Client: My target is a NIPSNAP domain-containing protein from the Terrabacteria group. The site mixes greasy and aromatic side chains with charged and polar ones across strands, loops and a helix. How does an antibody cover the first kind without leaving the second short of partners?

The target sequence: MYVIRRVYDVKPGSARKVASLMQQQGDAYTAAGQRSKVTIYFNGGTLPGDTNRVYMQWTDATIDSPYREGVPSVPEAAPFGAQMREHVISNRIEFFEMMIPEKMQAD

The starting antibody Fv: VH: QVQLVQSGAEVKKPGASVKVSCKGSGYTFEEFYIHWVRQAPGQRLEWIGEIGTEIGQTYYNQKFKGRVTLTVDISASTAYMELSSLRSEDTAVYYCARSLKGFPGAPYFDVWGQGTLVTVSS VL: DVVMTQSPLSLPVTPGEPASISCRSSQSLPPFVGRSGLNWYLQKPGQSPQLLIYGASNRASGVPDRFSGSGSGTDFTLKISRVEAEDVGVYYCMQSLEKPYTFGQGTKVEIK

This is the structural model for those sequences.
């Protein structure tokens, strides 16, 4: 089981706007079966941590590109991506392993 | 039906600039990086750089840094490579190619453009 | 930069014969998610390169099963089980683990 996370560095003052658009984009992806239920969270500069960042996170049993051949096309998501673009400084996709009992190491 | 279609051949003089276009069709343009690769006559392929198709992030081969500019027009599904201060050794066929975003491994180029011959003659 | 070295540089073949092309990297290309950063392309005469193999051993969509890739670390091999006339051209390996991405010299496969 893997955790997949998109990370967006955004212009100051735009974190909640980008997060709102990412929620709509993520919901469109999930409704089309492109990915599992997404969780959106952000730091707009009002909390300790890395500020002006927006996150989309979901889980998958496999580790591969969410855009790979055989995954549904989701044209309904495109307008949200287009609206986010002007507010985004940079982005990346991150992959993590979930900790499970089989991965426990003795000493 | 997935295609990358490049602009036509160019003849330039030393010191000039050239701008080559690469239009994607038959796929969702924003889901792939665009790379540029050149091949001088009788030589191996040489990677020039890449551009992201969401916000236009670039990475250049250091050999070309300062002379190459990669840009993208997302609404037109088109990438551009501009190479300045041309020299005779820049005579080559220039290719664009795509790689899948979010691939959790080293990238590979699954679709290539037809190539654009750029001739630099003194 | 990672240097990619191919062997042989010229490979004359008779149709129906097997062919084997070696590619060696100056640095190890360890697998990530079971996929090494080693790819193979064919450039047929007068054409752009086309992908054959990615991740050292995975055939690209539409590539005949007579093509296979293997190897790990610094040593990689492309095999053609039975060469056909349409397989002529220049074969390139490419590493894409580290930027700048780099190609081998090419192996010209031609009919005897």
């Amino acid at each position: 089981m893997y955790v997949i996370r998109r990370v967006y560095d955004v212009k100051p003052g735009s974190a909640r706007k980008v997060a709102s658009l990412m929620q709509q984009q993520g919901d469109a992806y999930t409704a089309a079966g492109q990915r599992s239920k997404v969780t959106i969270y952000f730091n707009g500069g009002t909390l300790p941590g890395d500020t002006n960042r927006v996150y989309m996170q979901w889980t998958d049993a496999t580790i591969d590109s969410p855009y790979r051949e055989g995954v549904p096309s989701v044209p309904e998501a495109a307008p949200f991506g287009a609206q986010m673009r002007e507010h985004v400084i940079s982005n990346r996709i991150e992959f993590f392993e979930m900790m499970i009992p089989e991965k426990m190491q003795a000493d | 039906q997935v295609q990358l279609v490049q602009s036509g051949a160019e003849v330039k003089k030393p010191g000039a600039s050239v701008k080559v276009s690469c239009k994607g069709s038959g796929y969702t343009f924003e889901e792939f990086y665009i790379h540029w690769v050149r091949q001088a006559p009788g030589q191996r392929l040489e990677w020039i750089g890449e551009i992201g198709t969401e916000i236009g992030q670039t990475y250049y081969n250091q050999k070309f840094k300062g002379r190459v500019t990669l840009t993208v027009d997302i609404s037109a599904s088109t990438a551009y490579m501009e190479l300045s201060s041309l020299r005779s050794e820049d005579t080559a066929v220039y290719y664009c190619a795509r790689s899948l975003k979010g691939f959790p491994g080293a990238p590979y180029f699954d679709v290539w453009g037809q190539g654009t011959l750029v001739t630099v003659s003194s | 930069d990672v240097v990619m070295t191919q062997s042989p540089l010229s490979l004359p073949v008779t149709p129906g014969e097997p062919a084997s092309i070696s590619c060696r990297s100056s640095q190890s290309l360890p697998p990530f998610v079971g996929r090494s950063g080693l790819n193979w392309y064919l450039q047929k005469p007068g054409q752009s390169p086309q992908l054959l193999i990615y991740g050292a051993s995975n055939r690209a969509s539409g590539v005949p099963d007579r093509f296979s890739g293997s190897g790990s670390g610094t040593d990689f091999t492309l095999k053609i089980s039975r060469v056909e006339a349409e397989d002529v051209g220049v074969y390139y390996c490419m590493q894409s683990l580290e930027k700048p991405y780099t190609f081998g010299q090419g192996t010209k496969v031609e009919i005897k």

Consultant: We can compare each variant with the incumbent, the best design up to that point. All structures and binding outcomes here are computed predictions, and none is an experimental measurement. H: and L: mark the antibody's heavy and light chains, and target residues have no prefix. Numbering runs sequentially along each chain.

Client: What comes of H:E31->H in CDR-H1 together with H:G102->F in CDR-H3?

Consultant: The pair is predicted to be harmless but no help, so the starting design remains the incumbent. Histidine rests against Y67, as the glutamate does. Where glycine only skims the target, phenylalanine lies against R6, P66, Y67, R92 and I93. However, H:E54 loses its hydrogen bond and packing with Y8, which may cancel that gain.

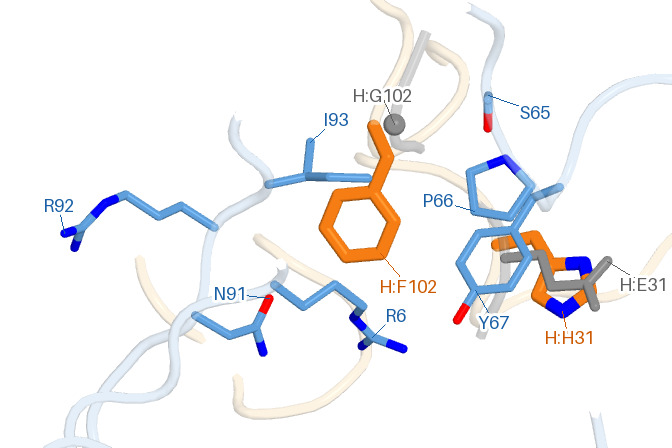
H:G102->F and H:E31->H near R6, P66, Y67 and I93, with old side chains gray, new ones orange and target residues blue. In every panel, a dashed line is a polar contact in that particular model; the discussion ignores those that don't recur across predictions.

Client: And H:I55->Q, in CDR-H2?

Consultant: That variant is expected to be a much weaker binder. Isoleucine nestles against R85, V88 and S90, whereas with glutamine the antibody cannot be placed reliably. A flexible polar amide is probably a poor substitute for a branched hydrocarbon there.

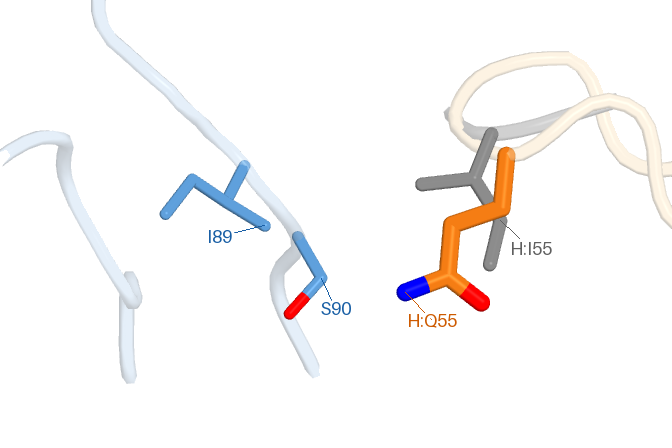
H:I55->Q near I89 and S90, with the old binder superimposed on the new pose.

Client: How do H:K101->M and H:P104->N fare together in CDR-H3?

Consultant: The modelled interface holds about level, and the incumbent stays. Methionine keeps lysine's contact with Y67 and its hydrogen bond to S65, which comes from the backbone and needs no particular side chain. Asparagine keeps proline's contact with F95 but gives up I63 and D64.

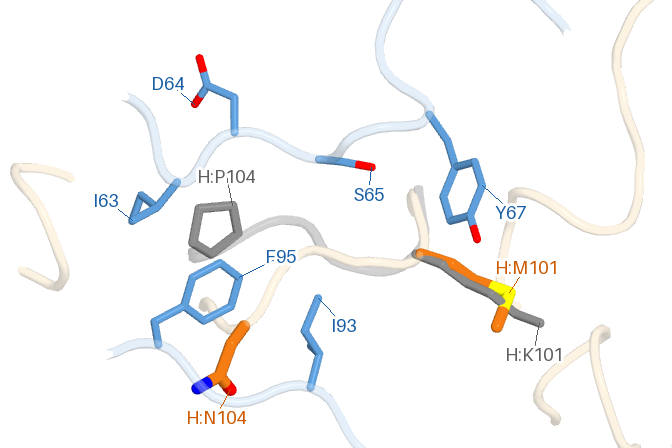
H:P104->N and H:K101->M beside I63, D64, S65, Y67 and F95.

Client: What about H:E31->R with H:E54->L in CDR-H2?

Consultant: Together they are predicted to be very harmful. In the incumbent, H:E31 touches Y67, while H:E54 hydrogen-bonds to Y8 and N91 and, through its backbone, to R85. The variant has no trustworthy binding geometry. Leucine cannot form those side-chain bonds, a plausible cause, but the charge reversal at H:31 could also contribute.

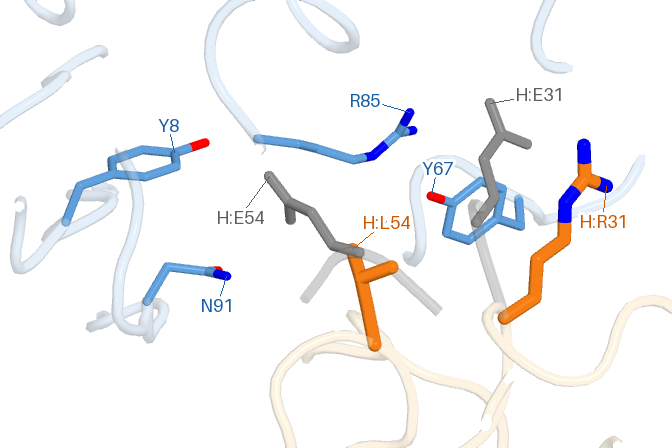
H:E54->L and H:E31->R with Y8, Y67, R85 and N91.

Client: Suppose the only replacement is H:P104->L.

Consultant: The modelled interface deteriorates. Proline sits against I63, D64 and F95, and the leucine variant's placement is too uncertain to read. Since asparagine here is tolerated alongside H:K101->M, the proline ring seems dispensable. Leucine's bulk may simply fit badly.

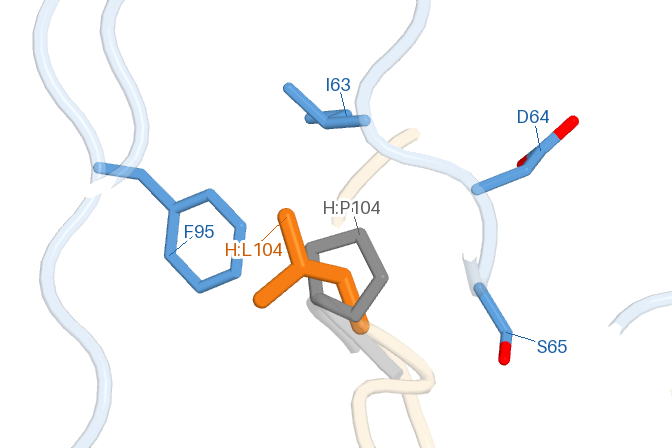
H:P104->L next to I63, D64, S65 and F95.

Client: What happens when H:E31->H is paired with H:G105->F in CDR-H3?

Consultant: This variant is expected to be a stronger binder, and it becomes the incumbent. Histidine preserves the contact with Y67, and neither glycine nor phenylalanine at H:105 touches the target consistently. Elsewhere, H:Q57 gains a hydrogen bond to the backbone of N91. Replacing a flexible glycine might steady the loop, but neither replacement appears alone, so the credit belongs to the pair.

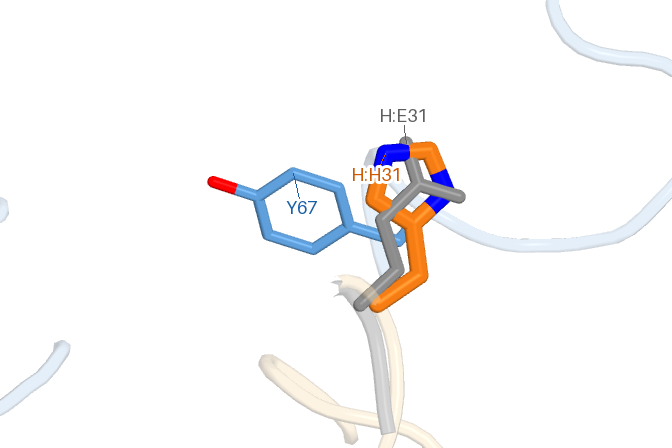
H:E31->H beside Y67.

Client: On that background, what does H:L100->D do in CDR-H3?

Consultant: It is predicted to be helpful and is carried forward. Leucine lies against the target loop at S65, Y67 and R68, while aspartate instead hydrogen-bonds to S65. Its neighbours shift too: H:F103 settles against I63 and F95, and H:P104 against I93. In exchange, H:K101 lets go of S65 and Y67, and H:Q57 loses its bond to N91. A polar partner for the serine and new hydrophobic packing nearby apparently outweigh those losses.

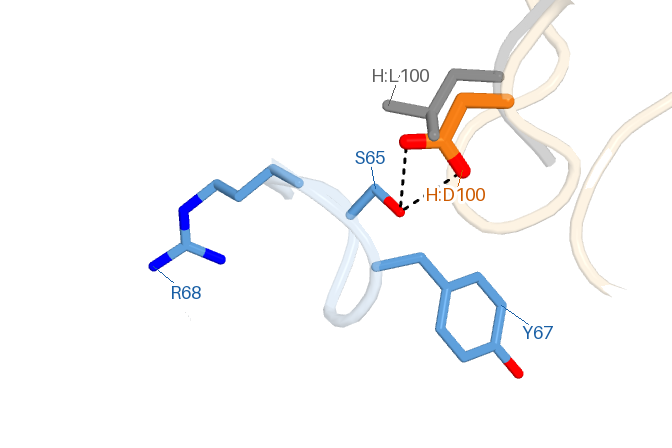
H:L100->D alongside S65, Y67 and R68.

Client: How does H:E54->T compare with this incumbent?

Consultant: It is expected to be a weaker binder. Glutamate leans on Y8 and hydrogen-bonds to N91, but threonine only grazes R85 and N91. Although it can form hydrogen bonds, it is probably too short to make this one.

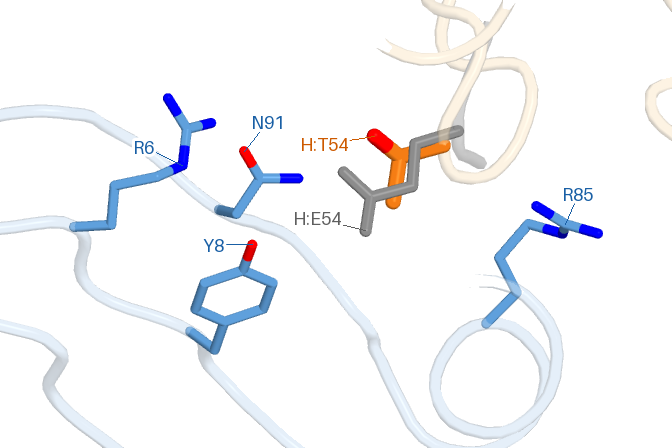
H:E54->T among R6, Y8, R85 and N91.

Client: And H:E54->I at the same position?

Consultant: The modelled interface deteriorates sharply. Isoleucine finds R85 but reproduces neither the Y8 contact nor the N91 bond. Taken with the threonine and leucine variants, this suggests that the position needs both reach and a hydrogen-bond acceptor.

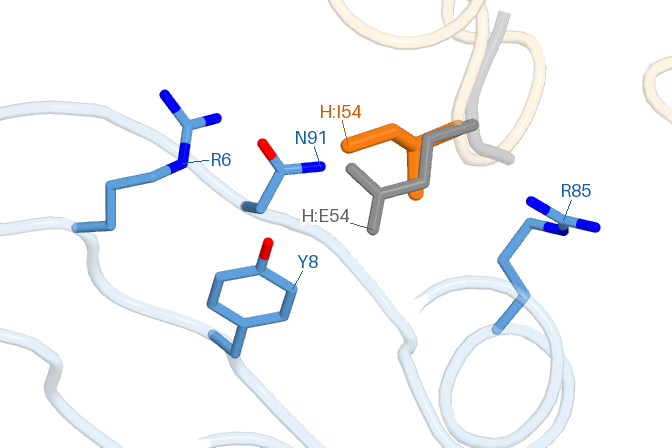
H:E54->I with R6, Y8, R85 and N91 around it.

Client: What about H:I55->F combined with L:V33->I in CDR-L1?

Consultant: The combination is predicted to be harmful. Either residue at L:33 touches I63. At H:55, isoleucine covers V88 and S90, whereas phenylalanine spreads over Y8, R85, V88 and N91. H:E54 loses its bond to N91, and H:K101 comes close to the similarly charged R6. The ring may crowd the glutamate's site, though the light-chain replacement cannot be cleared.

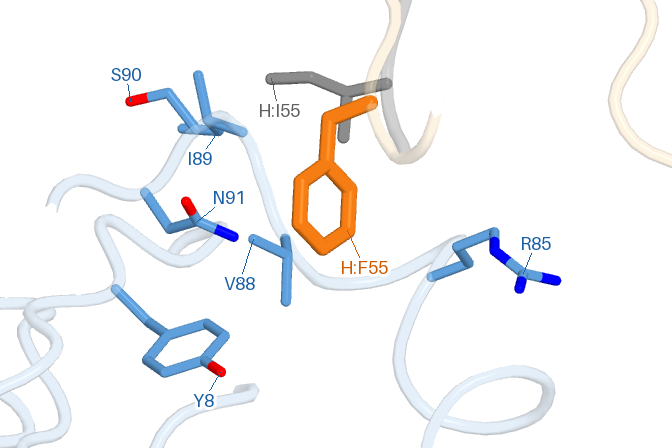
H:I55->F near Y8, R85, V88, S90 and N91.

Client: Take the CDR-H3 neighbours H:F103->P and H:P104->S.

Consultant: A far weaker binder is expected, with no dependable model of the complex. The incumbent uses H:F103 to cover I63 and F95, and H:P104 to cover I93. Removing the aromatic ring likely uncovers that hydrophobic patch, and moving the proline may also reshape the loop.

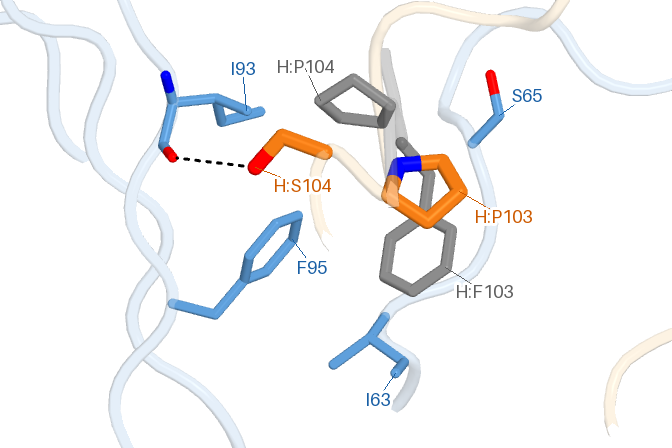
H:F103->P and H:P104->S beside I63, S65, I93 and F95.

Client: What if H:I55->F comes with H:Y33->D in CDR-H1?

Consultant: The modelled interface deteriorates. Phenylalanine keeps V88 and S90 and adds R85 and N91, so touching more residues is no guarantee of a better fit. Neither tyrosine nor aspartate at H:33 has a lasting target contact, making any effect there probably indirect. Both variants with H:F55 fall behind, which casts suspicion on the ring without isolating it.

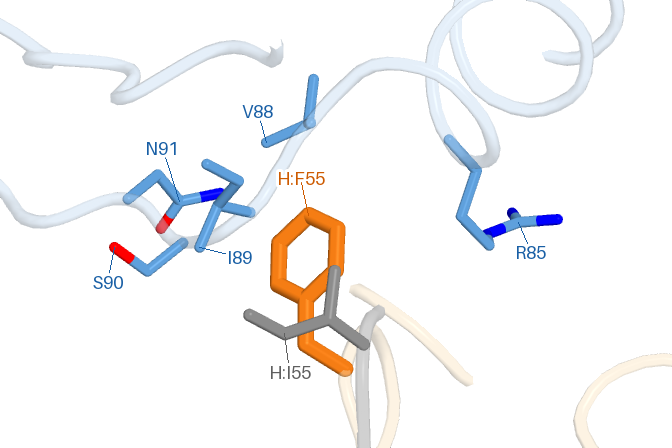
H:I55->F alongside R85, V88, S90 and N91.

Client: How about H:D100->T with L:S61->N in CDR-L2?

Consultant: These are predicted to be severely harmful. In the incumbent, H:D100 hydrogen-bonds to S65 and L:S61 to E69, both on the same target loop. Disturbing the two together may release that loop, but the variant's position is too uncertain to tell which matters more.

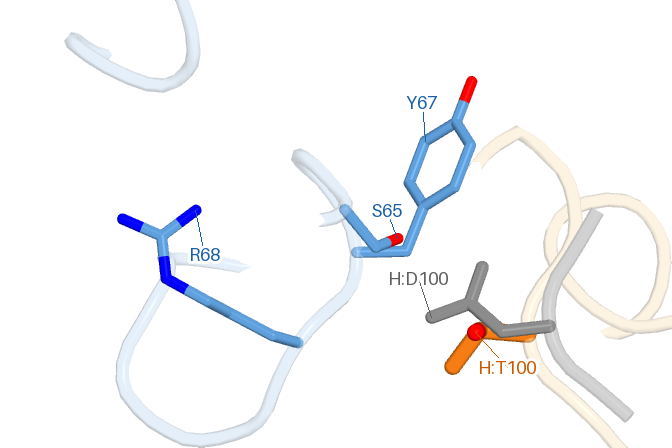
H:D100->T near S65, Y67 and R68.

Client: What does H:I55->P do on its own?

Consultant: It is expected to give a much weaker binder. Packing moves from V88 and S90 to I89 and S90. Next door, H:E54 trades its side-chain bond to N91 for a backbone one and gains a salt bridge with R85. Proline's constrained backbone may distort CDR-H2 at a cost the salt bridge cannot repay.

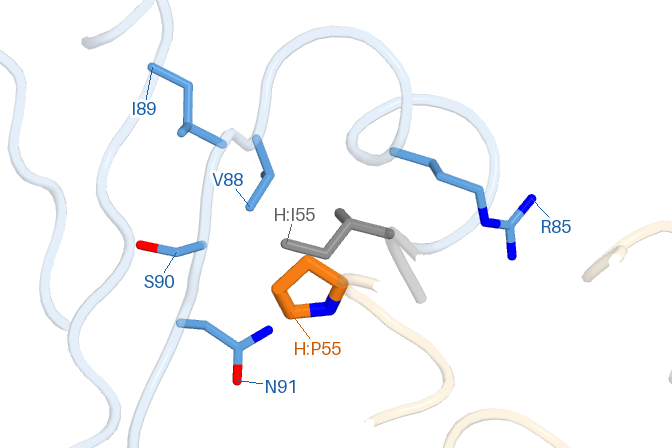
H:I55->P with R85, V88, I89, S90 and N91.

Client: And H:K101->R, in CDR-H3?

Consultant: The modelled interface improves, making this the new incumbent. Lysine only brushes R6 and I93, while arginine puts its positive charge near that of R6. That would ordinarily be repulsive, so the contacts do not explain the gain.

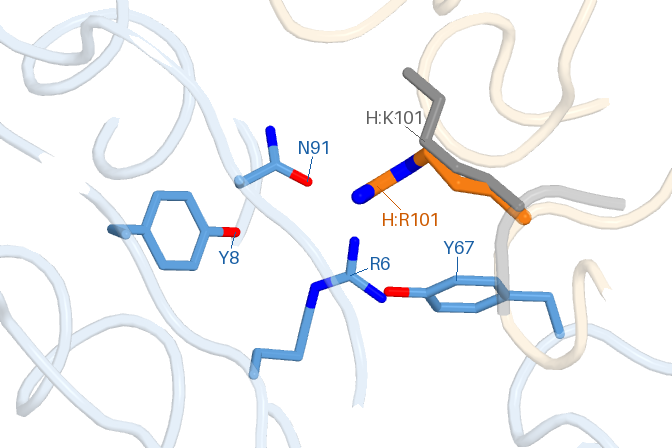
H:K101->R among R6, Y8, Y67 and N91.

Client: What follows from H:E54->K plus H:F105->E?

Consultant: The pair is predicted to be highly harmful, and no reliable arrangement emerges. In the incumbent, H:E54 bonds to Y8, N91 and R85, and H:F105 now rests on F95. Lysine's side chain cannot accept hydrogen bonds as glutamate's does, and H:E105 would offer a charge to a hydrophobic ring. Either could account for the loss.

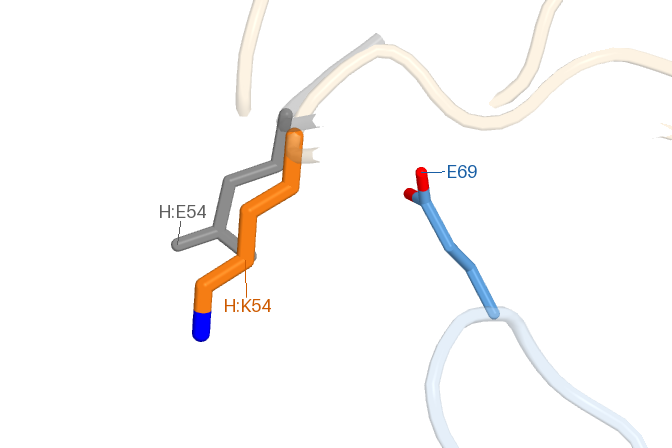
H:E54->K with target residue E69, the old binder overlaid on the new pose.

Client: What about H:E30->V and H:H31->N in CDR-H1?

Consultant: The variant is expected to be a stronger binder, and both replacements are kept. At H:30, glutamate skims A78 and R85, and valine only R85. Asparagine retains Y67 but drops histidine's hydrogen bond to the target's Y29. The gains lie elsewhere: H:R101 bonds to Y8 and, through its backbone, to R6, while H:E54 swaps its backbone bond to R85 for packing. The benefit may therefore be indirect, and it cannot be assigned to either replacement.

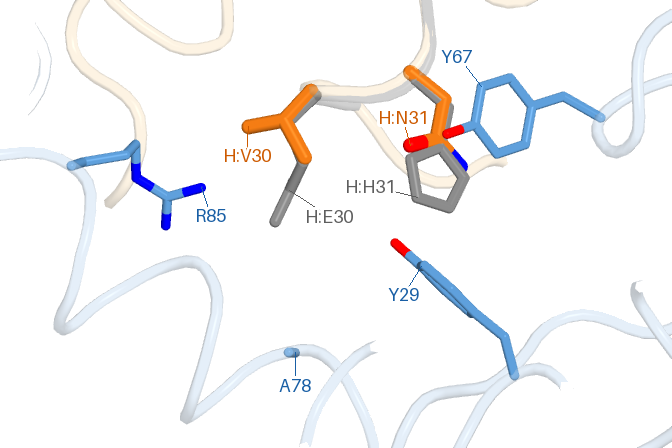
H:H31->N and H:E30->V near Y29, Y67, A78 and R85.

Client: Which design comes out best overall?

Consultant: That one, which differs from the start by H:E30->V, H:E31->N, H:L100->D, H:K101->R and H:G105->F. It is expected to be a far stronger binder than the starting design, although confidence in its modelled interface is only moderate.

Its sequence: VH: QVQLVQSGAEVKKPGASVKVSCKGSGYTFVNFYIHWVRQAPGQRLEWIGEIGTEIGQTYYNQKFKGRVTLTVDISASTAYMELSSLRSEDTAVYYCARSDRGFPFAPYFDVWGQGTLVTVSS VL: DVVMTQSPLSLPVTPGEPASISCRSSQSLPPFVGRSGLNWYLQKPGQSPQLLIYGASNRASGVPDRFSGSGSGTDFTLKISRVEAEDVGVYYCMQSLEKPYTFGQGTKVEIK

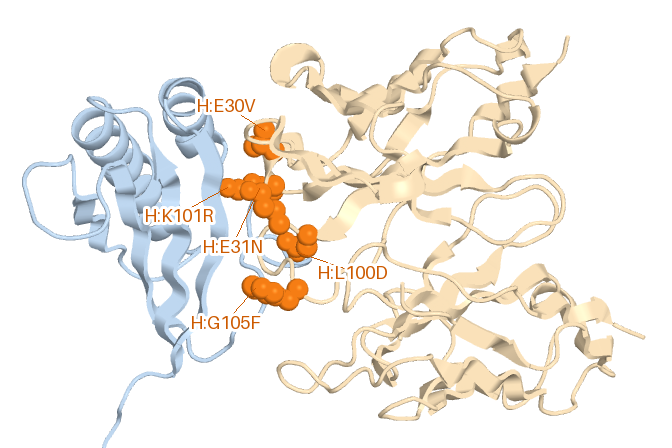
The whole final complex, with the target pale blue, the binder pale orange and side chains that differ from the start as orange spheres.

Client: So what does this target want from a binder?

Consultant: The predictions favor a polar centre with hydrophobic packing beside it. In CDR-H2, that means a long hydrogen-bond acceptor, H:E54, for Y8 and N91, and a branched aliphatic residue, H:I55, on V88 and S90. H:Q57 adds a bond to the backbone of N91.

In CDR-H3, they favor a small polar partner for S65, H:D100, and arginine at H:101, which ultimately bonds to Y8 and N91 despite sitting near R6. These are the two gains traceable to single replacements. The rings of H:F103, H:P104 and H:F105 cover the hydrophobic patch of I63, I93 and F95. Around them, H:N31 meets Y67, framework residue H:I74 meets R85, L:V33 touches I63, and L:R35 forms a salt bridge with D64.

They disfavor short or nonpolar side chains at H:54, glutamine or proline at H:55, and leucine at H:104. On evidence from paired replacements only, they also argue against a positive charge at H:54, an aromatic ring at H:55, removing the CDR-H3 phenylalanines, and disturbing the partners of S65 and E69 together.